# Mutating a minibinder against a Ferritin/DPS domain-containing protein

## The target surface

The binder covers a stretch of helices and a neighbouring loop on a Ferritin/DPS domain-containing protein from Nitrospirota. The helices present nonpolar side chains bordered by charged ones, while the loop offers both side chains to pack against and backbone groups for hydrogen bonding.

Target sequence: MKNKEIIDLLNQDLTGEIEAILIYMRNSFVTSQCKPSRTMEEIAKDEMRHAEKLSEMIVDLGGVPSMLHKELDFGQRGVKGYLKKLVSLEKGAIAMYKDHIEKIPDKKIRKLLTHILHEEEEHLEEFTELLKQM

Starting sequence of the 72-residue minibinder: DEEERLRELAQMVIDFVEFLERFAELHGVDAGDAFEELKEAVRRIAKNGTDEDWDELFETIWKAILEFFSAR

All structures here are predictions, and every effect on binding is computed from them rather than measured.

The binder uses mainly its first and third helices. Helix 1 runs from target R38 and E41, across F29, M25 and L22, to the loop at P65. Helix 3 covers the same nonpolar patch, forms a salt bridge with target R26 and meets the loop around M67. Each candidate is made from, and compared with, the baseline, meaning the best design so far.

## Candidate 1: S70D

Here is what S70D does to this binder: it leaves predicted affinity about the same. Position 70 lies in the binder's terminal loop, where serine and aspartate alike only graze target M67, so the new charge appears to have little to act on. The starting design remains the baseline.

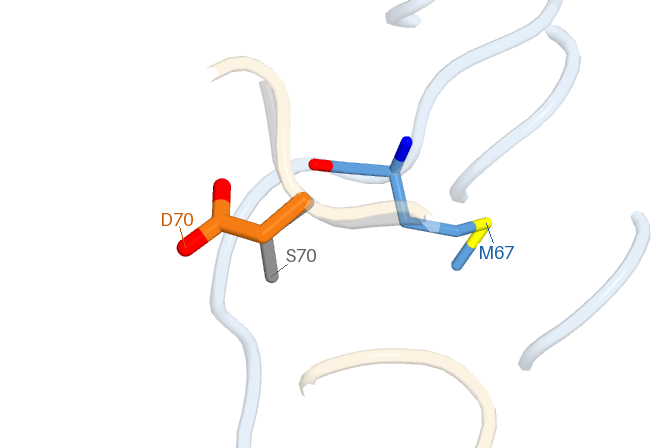
S70D is shown beside target M67, with the old side chain gray, the new one orange and the target blue. These views use one predicted model apiece and draw its polar contacts as dashes; only those that persist from model to model count as bonds in the text.

## Candidate 2: V13L and W54G

Predicted binding after V13L and W54G deteriorates sharply. Binder V13 in helix 1 and W54 in helix 3 both rest against target F29. The longer leucine merely brushes target L22 and M25, and glycine makes no lasting contact. Uncovering F29 is a plausible cause, though this pair cannot show each mutation's share. Both are dropped.

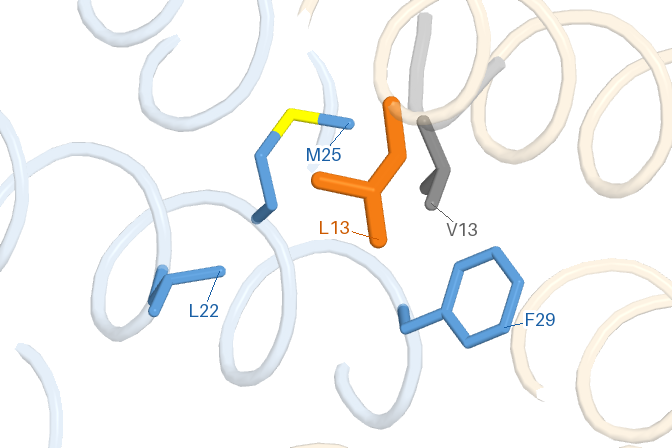
V13L is shown with target L22, M25 and F29.

## Candidate 3: L9M

The binder bearing L9M is predicted to perform like the baseline. In helix 1, L9 touches target S28, F29 and E41. Methionine keeps only F29, but binder M12 now reaches that ring too, which may compensate. Leucine stays.

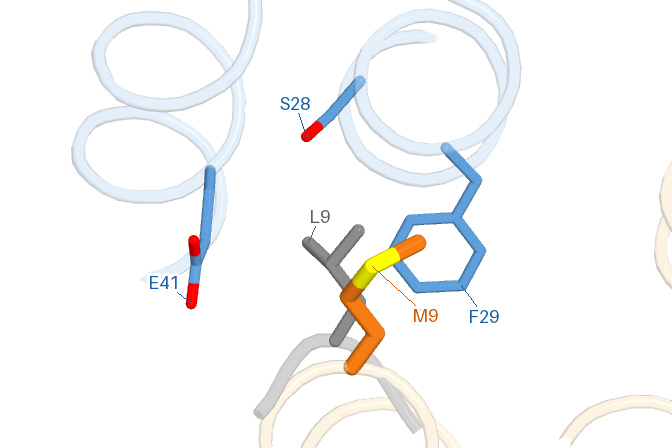
L9M is shown with target S28, F29 and E41.

## Candidate 4: H27N and W54G

The H27N and W54G variant is expected to be less able to bind the target. In helix 1, H27 lies against target V64 and hydrogen-bonds to the backbone of P65; asparagine trades both for contact with target M67. Glycine at 54 again gives up target F29.

The binder also shifts, and its D55 loses the salt bridge to target R26. With changes this widespread, neither mutation can be singled out, and neither is kept.

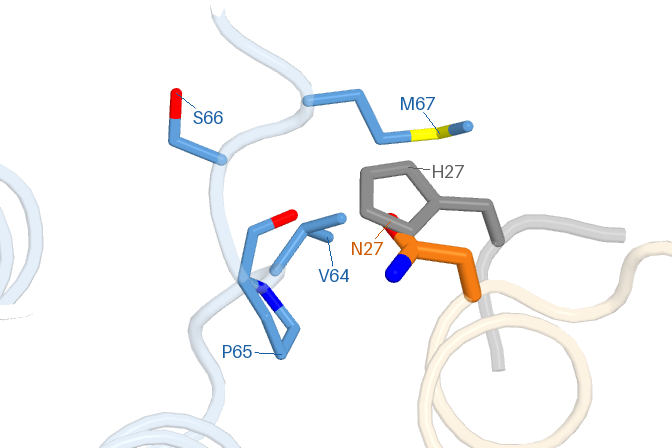
H27N is shown with target V64, P65, S66 and M67.

## Candidate 5: F23Y and F58Y

Introduced into the baseline, F23Y and F58Y produce a large loss in predicted binding. Each adds a hydroxyl to an aromatic ring. In helix 1, Y23 retains target L14, S55 and P65. In helix 3, F58 spans target L22, M25, R26 and F29, whereas Y58 holds only M25 and R26.

Burying a hydroxyl without a hydrogen-bond partner is costly, so tyrosine may suit this patch poorly, although F23Y could also contribute. Both are discarded.

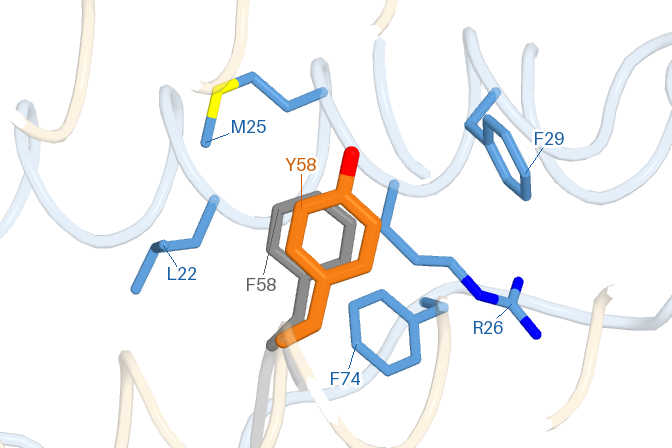
F58Y is shown with target L22, M25, R26, F29 and F74.

## Candidate 6: L66D and F69Y

Together, L66D and F69Y lower predicted affinity. Both sit late in helix 3. Aspartate at 66 touches target H69, as leucine does. Tyrosine at 69 leans on target M67 but lacks the backbone-to-backbone hydrogen bond that binder F69 makes there. The missing bond or the new charge could be responsible, and the baseline stands.

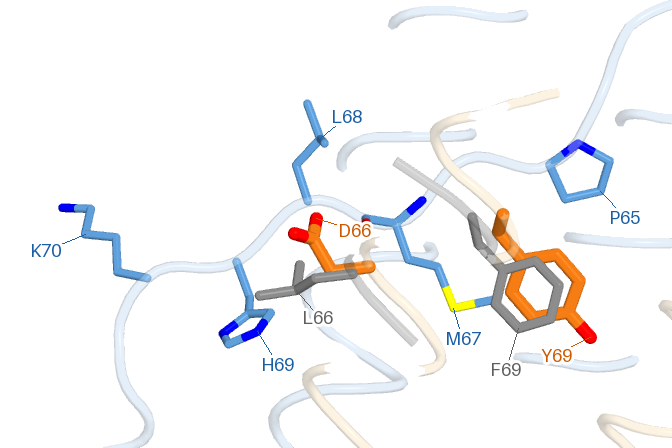
F69Y and L66D are shown with target P65, M67, L68, H69 and K70.

## Candidate 7: F23L

Modelled binding after F23L improves. In helix 1, F23 contacts target L14, S55 and P65, while leucine touches only P65. The contacts alone do not explain the gain; perhaps a smaller nonpolar side chain fits more comfortably beside the loop. F23L joins the baseline.

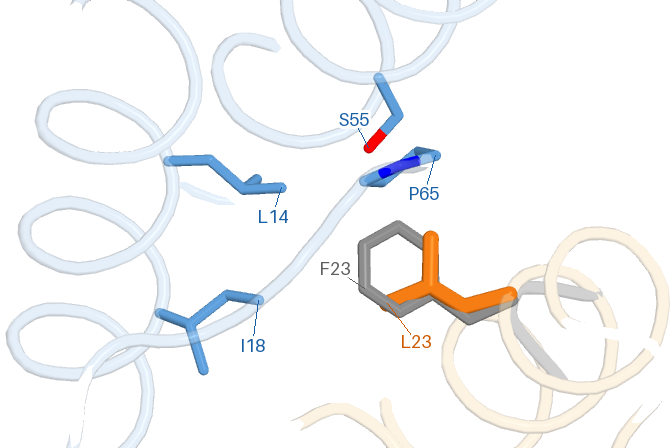
F23L is shown with target L14, I18, S55 and P65.

## Candidate 8: L9K

The binder bearing L9K performs much like the baseline in the predictions. Lysine keeps target F29, presumably through its hydrocarbon stem, but leaves S28 and E41. Binder L6 loses target F29, and binder R5 loses its hydrogen bond to the backbone of target S37. New contacts from binder M12 to target A44 and binder H27 to target S66 may balance these losses. The candidate is not adopted.

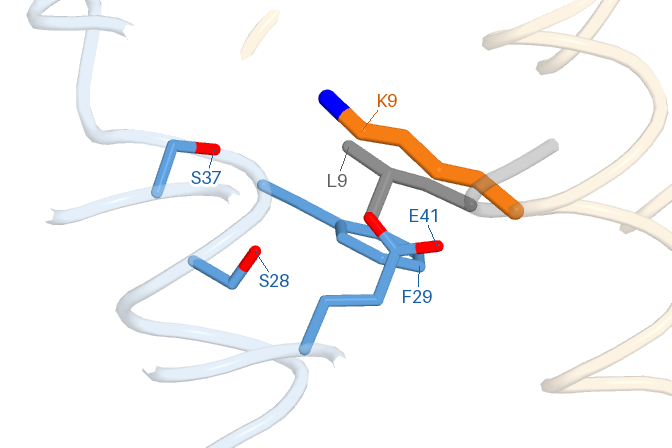
L9K is shown with target S28, F29, S37 and E41.

## Candidate 9: L9F and E59N

L9F with E59N is predicted to leave the binder less able to bind. Phenylalanine at 9 keeps target F29 and exchanges S28 and E41 for M25. In helix 3, E59N removes a glancing contact with target F74.

Binder V13 and D51 also lose target F29 and V30, respectively. The bulky ring may unsettle the packing nearby, but its effect is not isolated. Neither mutation is kept.

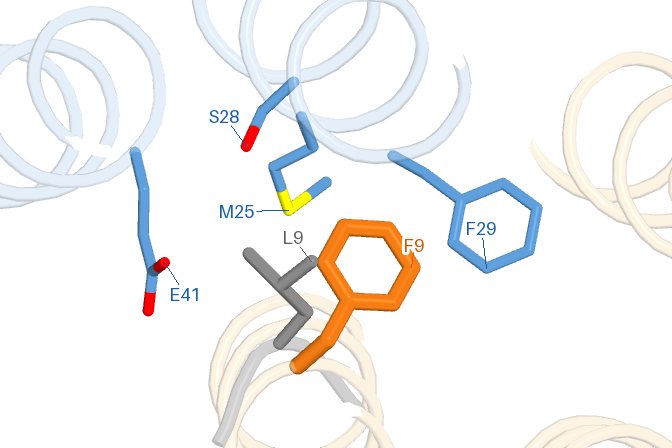
L9F is shown with target M25, S28, F29 and E41.

## Candidate 10: L9K and I65V

Introduced into the baseline, L9K and I65V produce essentially no net change in computed binding. Lysine again retains only target F29. In helix 3, valine at 65 still meets target M67 despite having one carbon fewer than isoleucine, suggesting some tolerance in size. The baseline is unchanged.

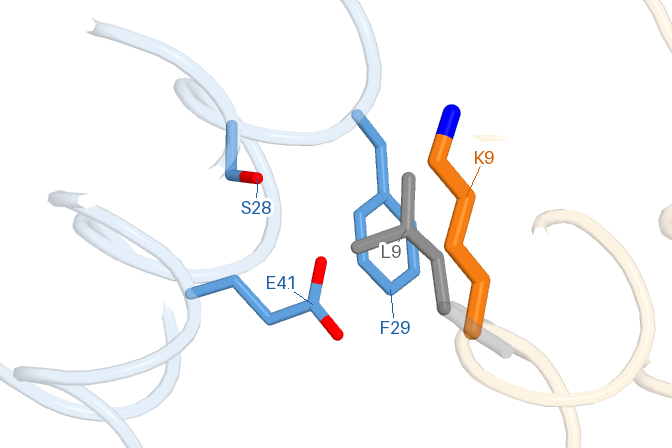
L9K is shown with target S28, F29 and E41.

## Candidate 11: L9I and R72W

Here is what L9I and R72W do: they lower predicted affinity. Isoleucine at 9 keeps only target F29. At the binder's last position, arginine has no stable partner, while tryptophan reaches target L68 and H69.

However, binder V13, D51 and F58 lose target F29, V30 and L22, respectively. Extra contact at the edge apparently cannot make up for poorer packing at the centre. Both mutations are dropped.

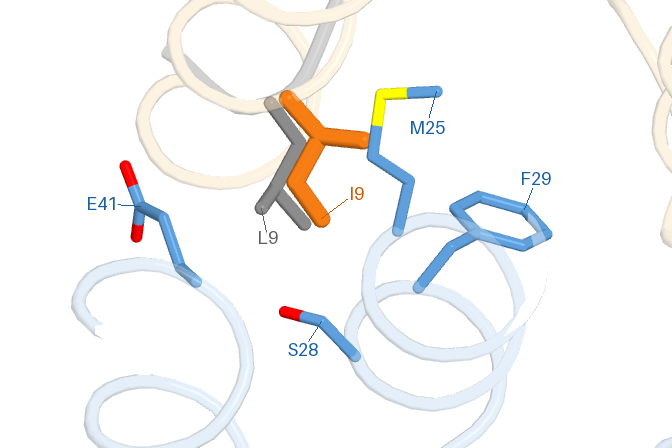
L9I is shown with target M25, S28, F29 and E41.

## Candidate 12: E8Y

Predicted binding after E8Y deteriorates. In helix 1, E8 forms a salt bridge with target R38, although it also sits near the like charge of target E41. Tyrosine only skims both. Binder R5 also loses contact with target R38 and the backbone of S37, so the glutamate may help the two arginines sit close together. E8 is retained.

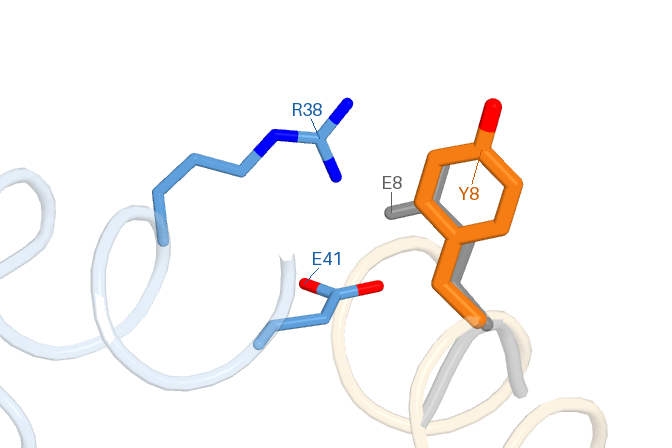
E8Y is shown with target R38 and E41.

## Candidate 13: W54G

The binder bearing W54G alone is predicted to underperform the baseline. Tryptophan covers target F29, whereas glycine scarcely reaches V30. Along helix 3, D51 loses target V30, and F58 and I61 lose target L22. Glycine removes a large ring and is a poor helix former, so it may loosen this whole stretch.

W54G could therefore account for some of the losses in candidates 2 and 4, although those use an earlier baseline. Tryptophan stays.

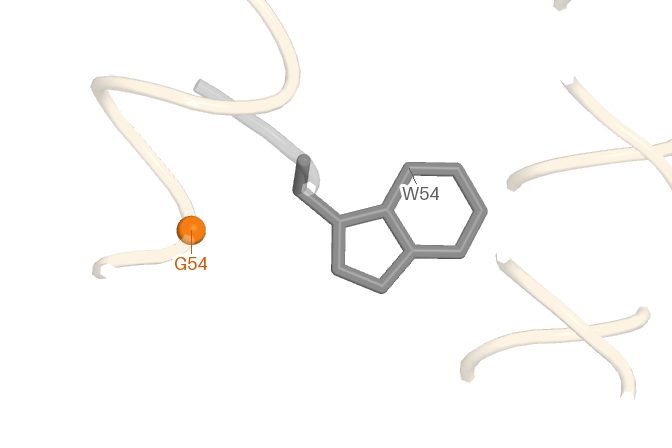
W54G is shown with the old binder laid onto the new pose and no target residue close enough to draw.

## Candidate 14: F69I

The F69I variant is expected to be better able to bind the target. At the end of helix 3, isoleucine preserves the backbone hydrogen bond with target M67 while its packing moves from M67 to S66. Binder H27 also gains target S66, and binder I65 gains target L22.

Some contacts disappear, including the hydrogen bond from binder W62 to the backbone of target K70, but the branched side chain seems to seat better against the loop. F69I joins F23L in the baseline.

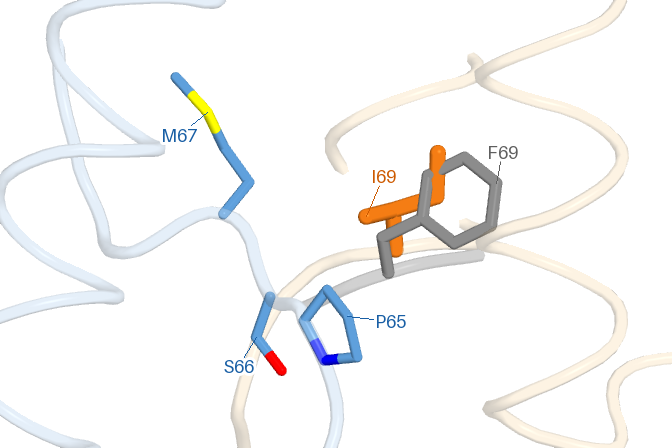
F69I is shown with target P65, S66 and M67.

## Candidate 15: L9K and M12H

Introduced into the baseline, L9K and M12H produce a gain in predicted binding. Here binder L9 touches target F29 and E41. Lysine keeps both, adds M25, and hydrogen-bonds to target S37 and to the side chain and backbone of S28. One turn along helix 1, histidine at 12 retains methionine's contacts with target E41 and K45 but releases M25. Binder R5 loses its hydrogen bonds to target S37.

L9K makes little difference on the previous baseline, so histidine may give lysine room to use both its nonpolar stem and its polar tip. Yet M12H is never tried alone, and F69I is now present, so the credit belongs to the pair in this setting. Both are carried forward.

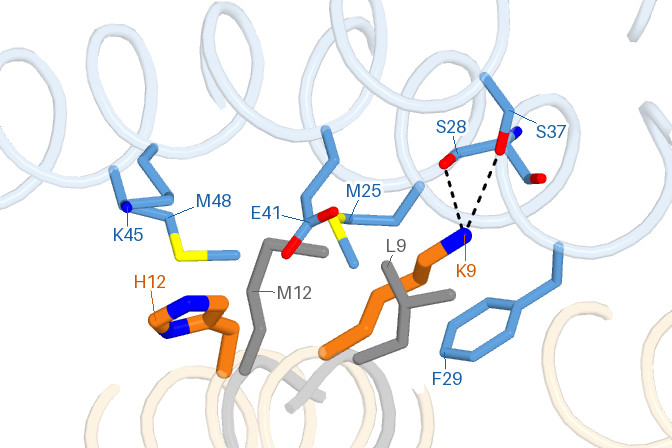
L9K and M12H are shown with target M25, S28, F29, S37, E41, K45 and M48.

## Candidate 16: F58V

Here is what F58V does: it greatly lowers predicted affinity. From helix 3, F58 bridges target L22, M25, R26 and F29. Valine keeps L22 and R26 and picks up target F74, but misses M25 and F29. Binder K9 loses target M25 as well. Valine appears too short to fill this patch, and phenylalanine stays.

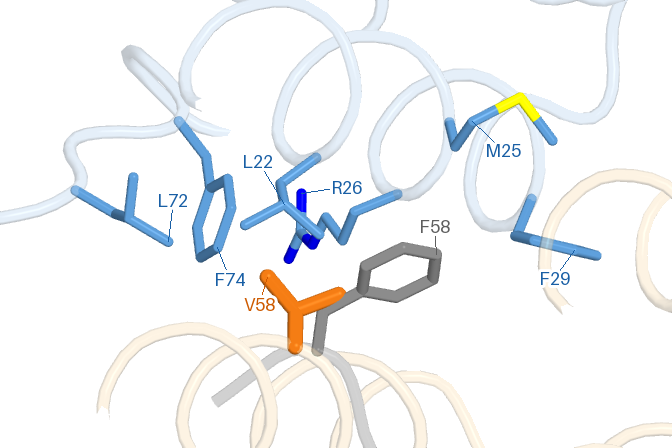
F58V is shown with target L22, M25, R26, F29, L72 and F74.

## The resulting design

The best design is candidate 15, which carries L9K, M12H, F23L and F69I. It is predicted to bind far better than the starting design, and its interface is modelled with confidence.

Final sequence: DEEERLREKAQHVIDFVEFLERLAELHGVDAGDAFEELKEAVRRIAKNGTDEDWDELFETIWKAILEFISAR

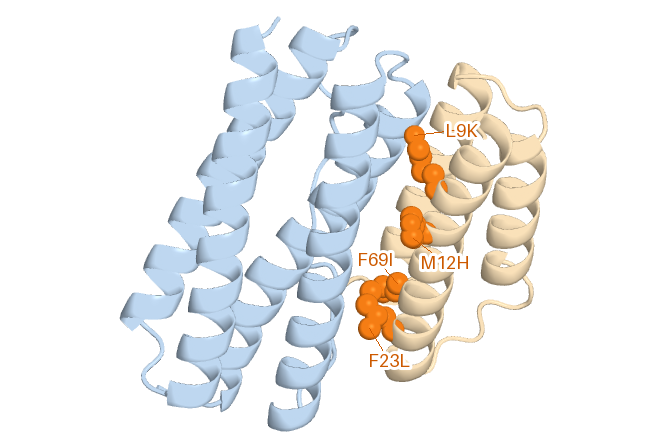
The whole final complex is shown with the target pale blue, the binder pale orange and the side chains that differ from the start as orange spheres.

## What this target wants from a binder

The predictions favor thorough nonpolar coverage of target L22, M25 and F29. Binder F58 and W54 supply large aromatic rings, supported by L6, V13, F16, I61 and I65. Valine at 58 and glycine at 54 each weaken predicted binding, while F58Y and V13L are suspect only from paired mutations.

Beside that patch, the predictions favor binder K9 together with H12, with the lysine reaching target S28 and S37. Pairs placing phenylalanine or isoleucine at 9 fare worse. Acidic residues suit the target's arginines: binder D55 pairs with target R26, and glutamate is preferred to tyrosine at 8, although its salt bridge is not seen in the final model.

Along the target loop, the predictions favor leucine at binder position 23 and isoleucine at 69 over phenylalanine, with hydrogen bonds preserved from binder H27 to the backbone of target P65 and from binder I69 and A71 to that of target M67. They argue against gaining contacts at the rim at the expense of the central packing.